The starting design is an antibody Fv, made of a VH and a VL domain, and the model cannot place it on the target with any confidence. That target is the bacterial TPR repeat-containing protein YrrB, or possibly one domain of it.

Target sequence: MESFEELVSRGEEALAQGAWHRAEECFRDAVALRPTSAHAHSRLGVALARQGRYEEALASFREALQLDPLYAPAYCNIGTVHGERGELEEAVRAYRKALELDPDYAVAHQNLAAVYKRLGRYEEFVRHMKRATRLAARGPRVAGRPGCLVTLLAAGAFLWWGR

Starting design: VH: QVQLVQSGAEVKKPGASVKVSCKASGYTFTYYKMVWVRQAPGQGLEWMGDLYPVDNKTFYSENFKGRVTMTRDTSTSTVYMELSSLRSEDTAVYYCARIGLPYPGIQHWGQGTLVTVSS VL: DIQMTQSPSSLSASVGDRVTITCQASQDIFDLLSWYQQKPGKAPKLLIYYAANLKDGVPSRFSGSGSGQDYTLTISSLQPEDFATYYCLQGYGYSRTFGQGTKLEIK

The predicted pose of the binder on its target:
């Protein structure tokens, strides 16, 4: 029998390899084994979002919030799904909540900046891009937590993330 | 087929305790959280607490602080709600229910258990 | 804790009418809101989850809308079986809160 930790690890490997359906299967099994894990629900949502299954992804992220309303990656991922769907004001609201919980969440700054640019809110765009850049310069450990999808709007800026 | 079957009606005196059971069938018991909700006669619905059968983690409403205990027995797929120090305003129908994906709302309810508190 | 204010508390309407019921949360609940129908002597029945998603088997005359703090249940053309009491439920965070209920009566 695979443990919860082994299932999550295999799901993460599958996500890294672009095997979205295999990642989904692993994370569904993890949720079934430990339904109180906000992390597992959020990671299931990421696998679903990668497949373009946005309503199912949002349901998983919202379940993570129901379990832990202080879980910043879920808000960030909700923002990303809204941004991908063109629901820009909803994206701003969700990313701002993620940043309220974790002000040094570099991916949330990066993604929010991209949304502000699309809204024509250029002062906010610059502010958040400067913050994301400053956080990325601190290195991977300080740049914010993994677990939030970078929007397609900000895909180029994602490269600051790792090095 | 999901079924939640609750224990029968009870009549209690003020100051007593009541323990209502809810037997689940038709699904994997530990995969879904259980919720208890009550409704006094002519009144609205009131959430009492959540229980996670997998590890017995519970979250209780502040309104029942210190009076409610929720437990489960995985071998019989049964959850229990015990309410102590009963008062007349605790007269209500008590429901157990299941929530979880794909319908994260409360979609499966027990038949309800009337608890009457009278002197 | 999150307060839910549901209005109106009661409503008289005729078959065929369009009916709206609102719930307001004391803070953003990120669409973690569901709607229930309850008939006398029966357990509540789930209609809408995540603010706007219709549960399978619920008639399409029911719809949900809203976001943030403000949510609405709409019945587009009232049927005789729709006379019941309706509740919203928020599930954001570690607690749940029902609205006070809306009793929908035949005029």
């Amino acid at each position: 029998m695979e443990s919860f930790e082994e299932l999550v690890s295999r799901g993460e490997e599958a996500l890294a390899q672009g095997a979205w359906h295999r990642a989904e299967e692993c994370f569904r099994d993890a949720v079934a084994l430990r339904p109180t894990s906000a992390h597992a629900h959020s990671r299931l949502g990421v696998a679903l979002a990668r497949q373009g299954r946005y309503e199912e992804a949002l349901a998983s992220f919202r379940e993570a919030l129901q379990l832990d309303p202080l879980y910043a990656p879920a808000y960030c991922n909700i923002g990303t799904v809204h941004g991908e769907r063109g629901e820009l004001e909803e994206a701003v609201r969700a990313y701002r909540k993620a940043l309220e919980l974790d002000p040094d969440y570099a991916v949330a700054h990066q993604n929010l900046a991209a949304v502000y640019k699309r809204l024509g809110r250029y002062e906010e765009f610059v502010r958040h891009m400067k913050r994301a850049t400053r956080l990325a310069a601190r290195g991977p450990r300080v740049a914010g937590r993994p677990g939030c999808l970078v929007t397609l709007l900000a895909a180029g800026a994602f490269l600051w993330w790792g090095r | 087929q999901v079924q939640l079957v609750q224990s029968g009606a009870e009549v209690k005196k003020p100051g007593a305790s009541v323990k209502v059971s809810c037997k689940a069938s038709g699904y994997t018991f530990t995969y879904y959280k259980m919720v208890w909700v009550r409704q006094a006669p002519g009144q609205g619905l009131e959430w009492m607490g959540d229980l996670y059968p997998v590890d017995n983690k519970t979250f209780y409403s502040e309104n029942f602080k210190g009076r409610v205990t929720m437990t489960r027995d995985t071998s019989t797929s049964t959850v229990y709600m015990e309410l102590s120090s009963l008062r007349s305003e605790d007269t209500a129908v008590y429901y157990c229910a299941r929530i979880g994906l794909p319908y994260p709302g409360i979609q499966h309810w027990g038949q309800g258990t009337l608890v009457t508190v009278s002197s | 804790d999150i307060q839910m204010t549901q209005s109106p508390s009661s409503l008289s309407a005729s078959v065929g009418d369009r009916v709206t019921i609102t719930c307001q949360a004391s803070q953003d609940i990120f669409d973690l809101l569901s709607w229930y129908q309850q008939k006398p002597g029966k357990a509540p029945k789930l209609l809408i989850y995540y603010a706007a998603n219709l549960k399978d088997g619920v008639p399409s005359r029911f719809s949900g809308s809203g976001s943030g703090q403000d949510y609405t249940l709409t019945i587009s053309s009232l049927q005789p079986e729709d006379f019941a009491t309706y509740y919203c439920l928020q599930g954001y965070g570690y607690s749940r809160t029902f609205g006070q209920g809306t009793k929908l009566e035949i005029k």

Every structure and outcome here is computed by a prediction model, with no lab measurement. Numbering is sequential along each chain. Binder residues are marked VH or VL, and the residues they contact belong to the target.

Problem: VH Leu101 lies in CDR-H3, with no reliable contacts to assign to it. What does VH Leu101Ile do?

Solution: The predicted effect is strongly positive, and this variant becomes the running best. VH Ile101 rests against Glu63, on a target helix. Isoleucine branches closer to the backbone than leucine and may steady the loop, though that contact alone hardly explains so large a gain.

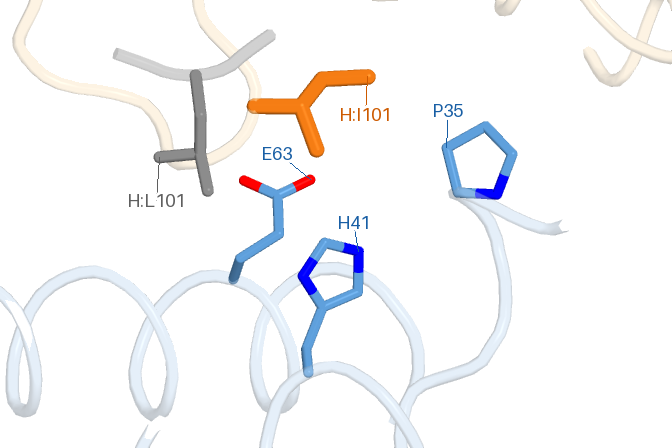
VH Leu101Ile, with the old side chain in gray, the new one in orange, and target Pro35, His41 and Glu63 in blue. Each close-up shows one of several predicted models, with close polar atoms joined by dashes; the text goes by what most predictions agree on, which may be fewer bonds.

Problem: VL Phe30, in CDR-L1, lies against Tyr75, Ala94 and Lys97, and its backbone hydrogen-bonds to Arg62. How does VL Phe30Trp fare?

Solution: It is predicted to bind better and is carried forward. The tryptophan keeps the packing and extends it to Arg93, though the Arg62 bond is no longer seen. VL Tyr92 also gains contact with Pro69. The larger ring probably covers more of this helical patch, where arginine and lysine offer long nonpolar stems.

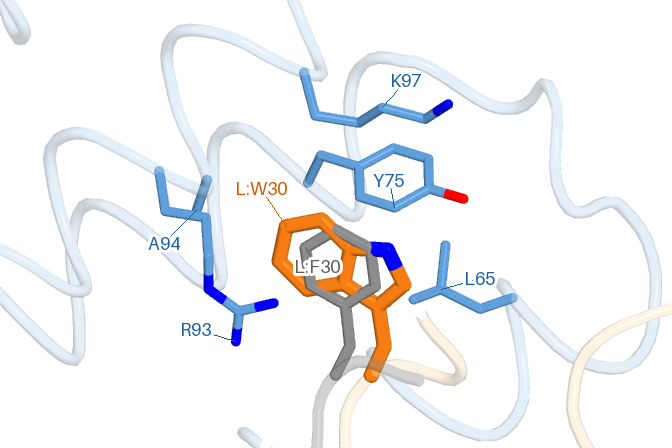
VL Phe30Trp with target Leu65, Tyr75, Arg93, Ala94 and Lys97.

Problem: VH Pro104, in CDR-H3, has no consistent contact with the target. What follows from VH Pro104Ser?

Solution: The variant is expected to be a weaker binder and is set aside. The serine hydrogen-bonds to Gln66, but VH Pro102 and VH Tyr103 lose their hold on Glu63, and the tyrosine also leaves Gln66. In this setting, removing the rigid proline may let the neighboring residues drift.

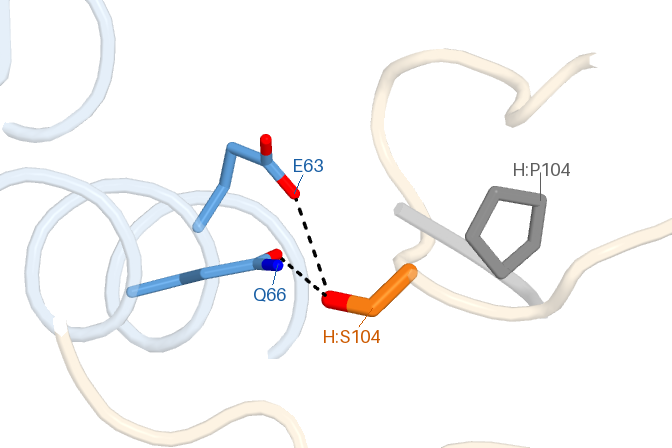
VH Pro104Ser with target Glu63 and Gln66, the old binder overlaid on the new pose.

Problem: VH Tyr31, in CDR-H1, makes no lasting contact either. What is the effect of VH Tyr31Trp?

Solution: By the model, this variant is far less likely to bind. The tryptophan reaches Ala32 and Pro35, while CDR-H3 loses contacts with Glu63 and Gln66. Fitting a bulkier ring at the edge seems to cost more valuable contacts at the center.

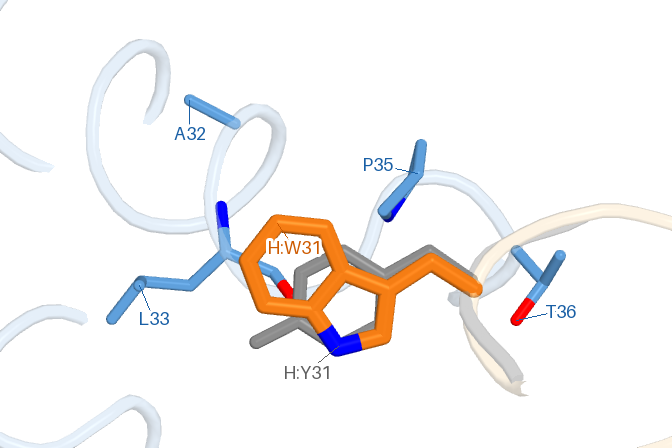
VH Tyr31Trp with target Ala32, Leu33, Pro35 and Thr36, the old binder overlaid on the new pose.

Problem: VH Lys33, in CDR-H1, forms a salt bridge with Glu63, while VL Trp30 covers Tyr75, Arg93, Ala94 and Lys97. What about VH Lys33Arg + VL Trp30Phe?

Solution: The pair is predicted to diminish binding greatly. The arginine keeps the salt bridge and adds a hydrogen bond to Gln66, but the phenylalanine reaches only Tyr75 and Lys97, and CDR-H3 loses contacts with Ala59 and Glu63. The smaller ring is a plausible culprit, given the earlier comparison at VL 30, but this variant cannot separate the changes.

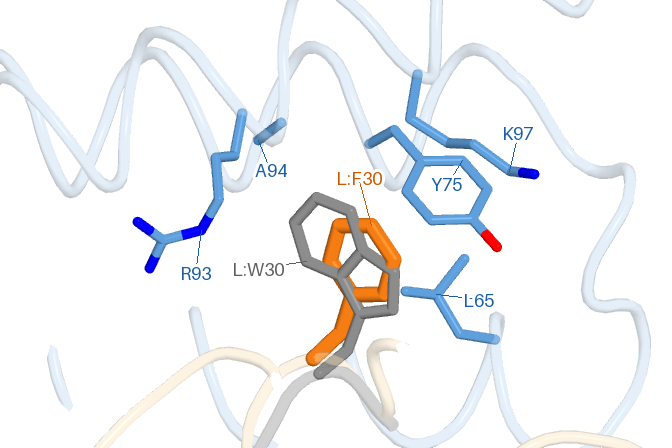
VL Trp30Phe with target Leu65, Tyr75, Arg93, Ala94 and Lys97.

Problem: The running best still has VH Lys33 paired with Glu63. How does VH Lys33Tyr compare?

Solution: The predicted effect is negative. The tyrosine hydrogen-bonds to Gln66, but the salt bridge is gone. VL gains some contacts as CDR-H2 loses others with Pro35 and Thr36. A neutral side chain apparently cannot replace a positive charge beside this glutamate.

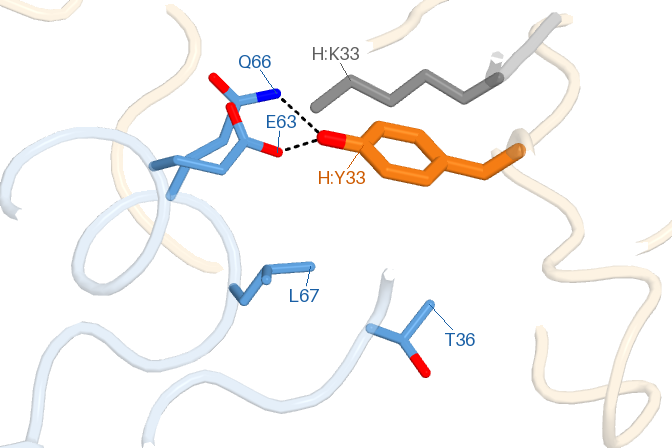
VH Lys33Tyr with target Thr36, Glu63, Gln66 and Leu67.

Problem: VH Pro102, in CDR-H3, sits against Ala59 and Glu63, and VL Gly93, in CDR-L3, only grazes Leu65, Gln66 and Pro69. What does VH Pro102Ala + VL Gly93Met do?

Solution: This variant is predicted to bind much worse. The methionine meets Pro69, but the alanine merely brushes His41, Ala59 and Ser60, and VH Tyr103 loses Glu63 and Gln66. A looser CDR-H3, a crowded CDR-L3 or both could be responsible.

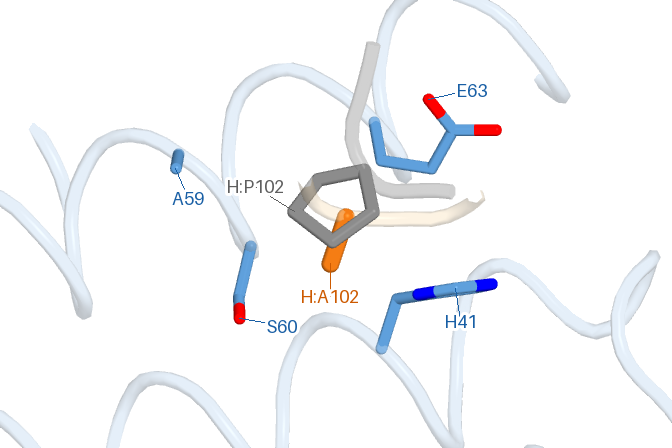
VH Pro102Ala with target His41, Ala59, Ser60 and Glu63.

Problem: VH Lys33 bridges to Glu63, and VH Pro104 has no stable partner. What happens with VH Lys33Arg + VH Pro104Ser?

Solution: Together they are predicted to boost binding, and both join the running best. The arginine holds Glu63 and hydrogen-bonds to Gln66, as its broad, charged tip allows, while the serine makes no lasting contact. Arginine was never tried alone and serine alone was unfavorable, so the gain belongs to the pair. A change's effect can depend on its company.

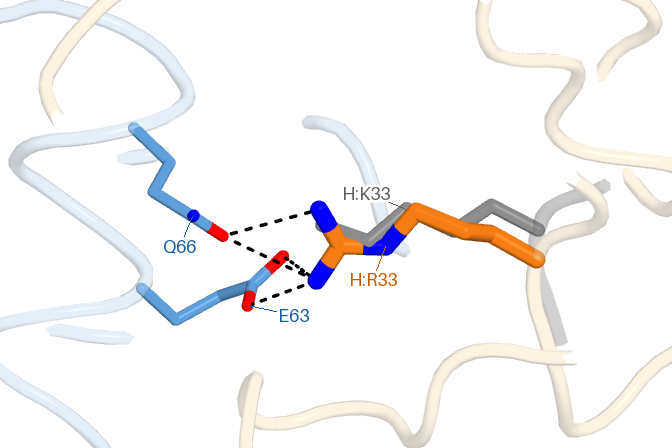
VH Lys33Arg with target Glu63 and Gln66.

Problem: VL Gly93 lightly touches Leu65, Gln66 and Pro69. What comes of VL Gly93Trp?

Solution: The model rates it less likely to bind. The tryptophan lies on Pro69 and Leu70, but VL Tyr94 loses Asp68 and VH Tyr52 loses its hydrogen bond to Glu63. Glycine's small size or backbone freedom may be what lets its neighbors settle.

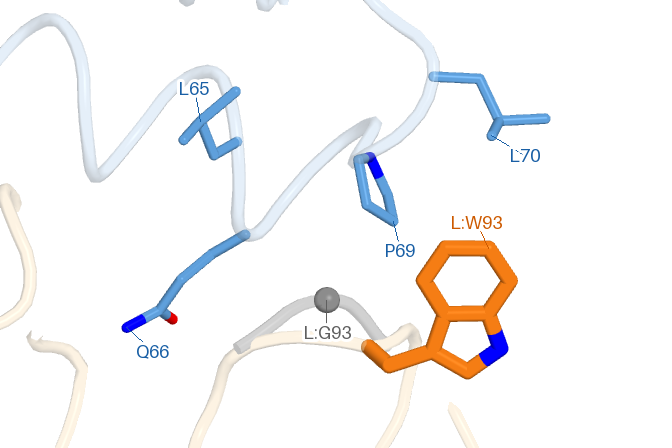
VL Gly93Trp with target Leu65, Gln66, Pro69 and Leu70.

Problem: VH Tyr52, in CDR-H2, rests on Pro35, Thr36 and Leu67 and hydrogen-bonds to Glu63. How does VH Tyr52Leu fare?

Solution: A far weaker binder is expected. The leucine scarcely reaches Thr36, the binder shifts on the target, and VH Arg33 loses Glu63 and Gln66. Tyrosine probably suits this spot because its ring covers nonpolar surface while its hydroxyl reaches the glutamate, a combination leucine cannot offer.

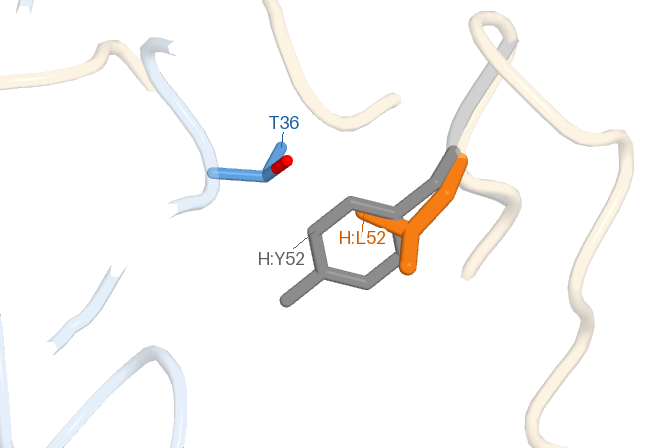
VH Tyr52Leu with target Thr36, the old binder overlaid on the new pose.

Problem: VH Tyr103, in CDR-H3, leans on Gln66 and bonds to Glu63 through its backbone. What is the effect of VH Tyr103Lys?

Solution: The predicted effect is strongly negative. The lysine finds no steady partner, despite the glutamate in this region, and VH contacts with Thr36, Ala59 and Glu63 fall away. The ring may be what holds the backbone in position for its hydrogen bond.

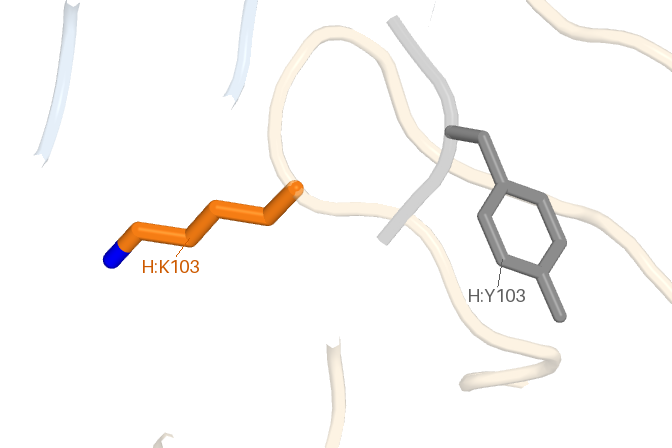
VH Tyr103Lys, the old binder overlaid on the new pose, with no target residue near enough to draw.

Problem: VH Arg33 forms a salt bridge with Glu63 and a hydrogen bond with Gln66. What does VH Arg33Gln do?

Solution: It is predicted to diminish binding sharply. The glutamine only skims Gln66 and Leu67, and CDR-H2 loses contacts with Pro35 and Glu63. Glutamine is polar but shorter and uncharged. As with tyrosine here, the missing positive charge is the likely problem.

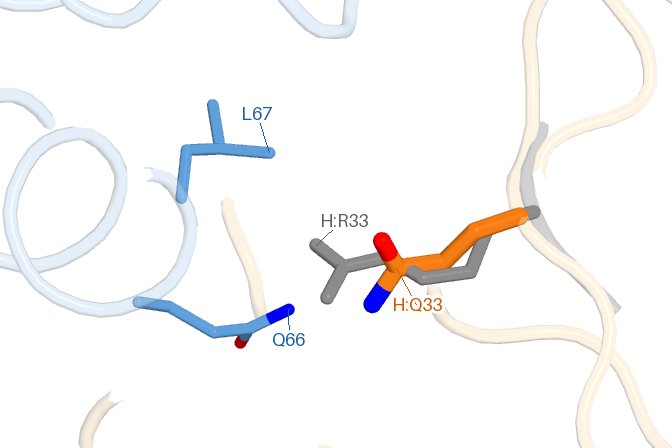
VH Arg33Gln with target Gln66 and Leu67, the old binder overlaid on the new pose.

Problem: VH Val54, in CDR-H2, touches Pro35, and VL Tyr94, in CDR-L3, lies across Leu67, Asp68 and Pro69. What about VH Val54Asn + VL Tyr94Asn?

Solution: The variant is predicted to bind worse. VH Asn54 still touches Pro35, while VL Asn94 trades the ring's packing for a backbone-to-backbone hydrogen bond with Gln66. Its neighbors gain bonds to the target backbone, but VL Tyr92 stops packing against Tyr75. The new bonds may not repay the lost nonpolar contact, though neither change is tested alone.

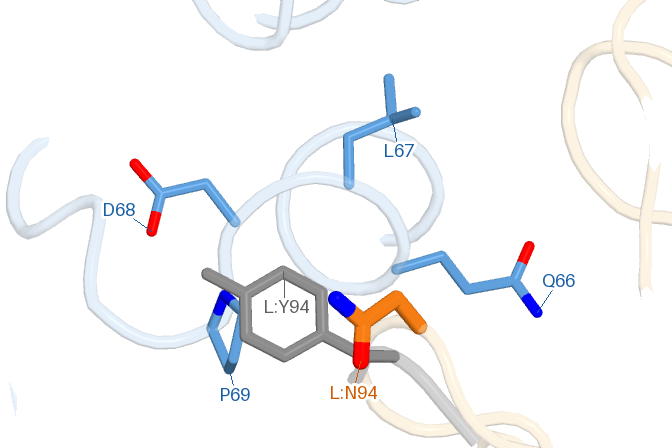
VL Tyr94Asn with target Gln66, Leu67, Asp68 and Pro69.

Problem: VL Gly91, in CDR-L3, hydrogen-bonds to Gln66 through its backbone. What follows from VL Gly91Asn?

Solution: Binding becomes much less likely, by the model. The asparagine presses against Gln66 in place of that bond, and CDR-H2 loses contacts with Thr36 and Glu63. There seems to be little room for a side chain where the backbone comes this close.

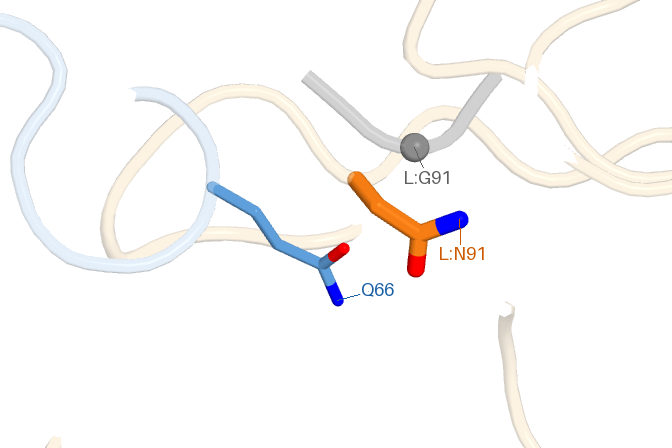
VL Gly91Asn with target Gln66.

Problem: VL Gly93 brushes Leu65, Gln66 and Pro69, while VL Tyr94 covers Leu67, Asp68 and Pro69. How does VL Gly93Ser + VL Tyr94Glu compare?

Solution: It is expected to be a much weaker binder. The serine hardly touches Gln66, the glutamate only grazes Gln66 and Leu67, and CDR-H2 loses hydrogen bonds to Thr36 and Glu63. Losing the ring and placing a negative charge near Asp68 could both hurt, and the serine's share is unknown.

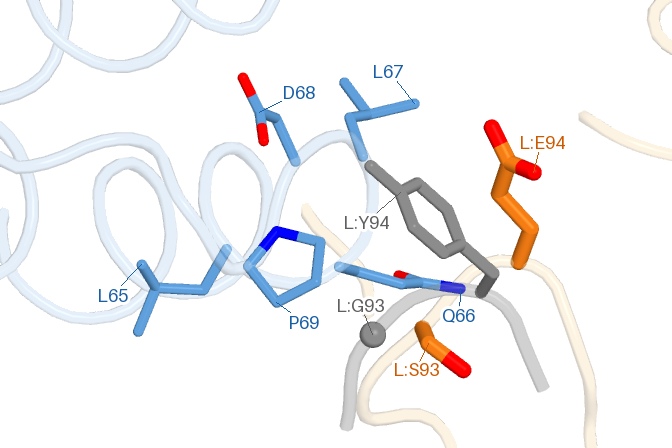
VL Gly93Ser + VL Tyr94Glu with target Leu65, Gln66, Leu67, Asp68 and Pro69.

Problem: VH Pro102 fits against Ala59 and Glu63. What is the effect of VH Pro102Phe?

Solution: The variant is predicted to bind far worse. The phenylalanine packs against Leu44 instead of the proline's partners. Alanine here also failed to keep that packing, albeit alongside another change, which suggests that proline's compact, rigid ring suits this helix surface.

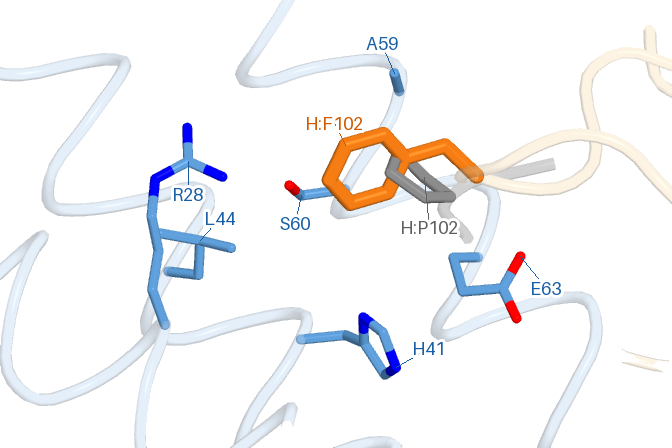
VH Pro102Phe with target Arg28, His41, Leu44, Ala59, Ser60 and Glu63.

The best design overall carries VH Lys33Arg + VH Leu101Ile + VH Pro104Ser + VL Phe30Trp. It is predicted to bind far better than the start, and the model is confident of its interface.

Final design: VH: QVQLVQSGAEVKKPGASVKVSCKASGYTFTYYRMVWVRQAPGQGLEWMGDLYPVDNKTFYSENFKGRVTMTRDTSTSTVYMELSSLRSEDTAVYYCARIGIPYSGIQHWGQGTLVTVSS VL: DIQMTQSPSSLSASVGDRVTITCQASQDIWDLLSWYQQKPGKAPKLLIYYAANLKDGVPSRFSGSGSGQDYTLTISSLQPEDFATYYCLQGYGYSRTFGQGTKLEIK

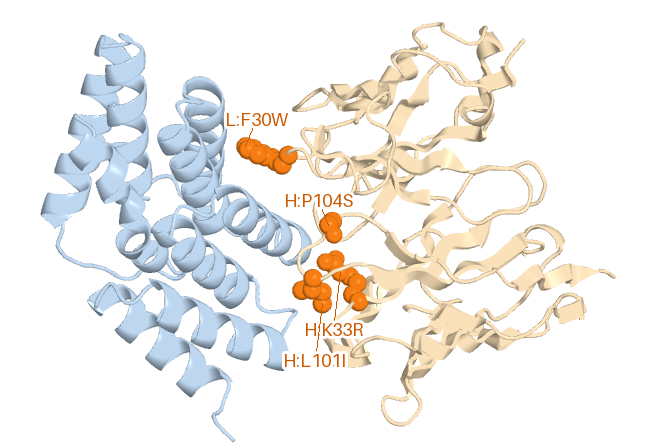
The final complex, with the target in pale blue, the binder in pale orange and the side chains that differ from the start as orange spheres.

The predictions favor a binder centered on target Glu63 and Gln66. These call for a positive side chain at VH 33, tyrosines at VH 52 and VH 103, proline at VH 102, and glycine at VL 91 so that the backbone can approach. The best modelled combination pairs arginine at VH 33 with serine at VH 104, and has isoleucine at VH 101, perhaps to shape the loop.

Around that center, the model favors aromatic cover: tryptophan at VL 30 on the patch around Tyr75, Arg93, Ala94 and Lys97, and tyrosines at VL 92 and VL 94 around Pro69. VH Val54, Asp55 and Lys57 meet the target's Pro35 and Thr36 loop. VL Asp28 and VL Asp31 form salt bridges with Arg93 and Arg62 respectively, though neither was varied.

The predictions argue against removing the charge at VH 33, giving up the contacting aromatic rings, replacing the CDR-L3 glycines, or adding bulk at VH 31 or VH 102. On this target, a new contact seldom makes up for disturbing the network around Glu63 and Gln66.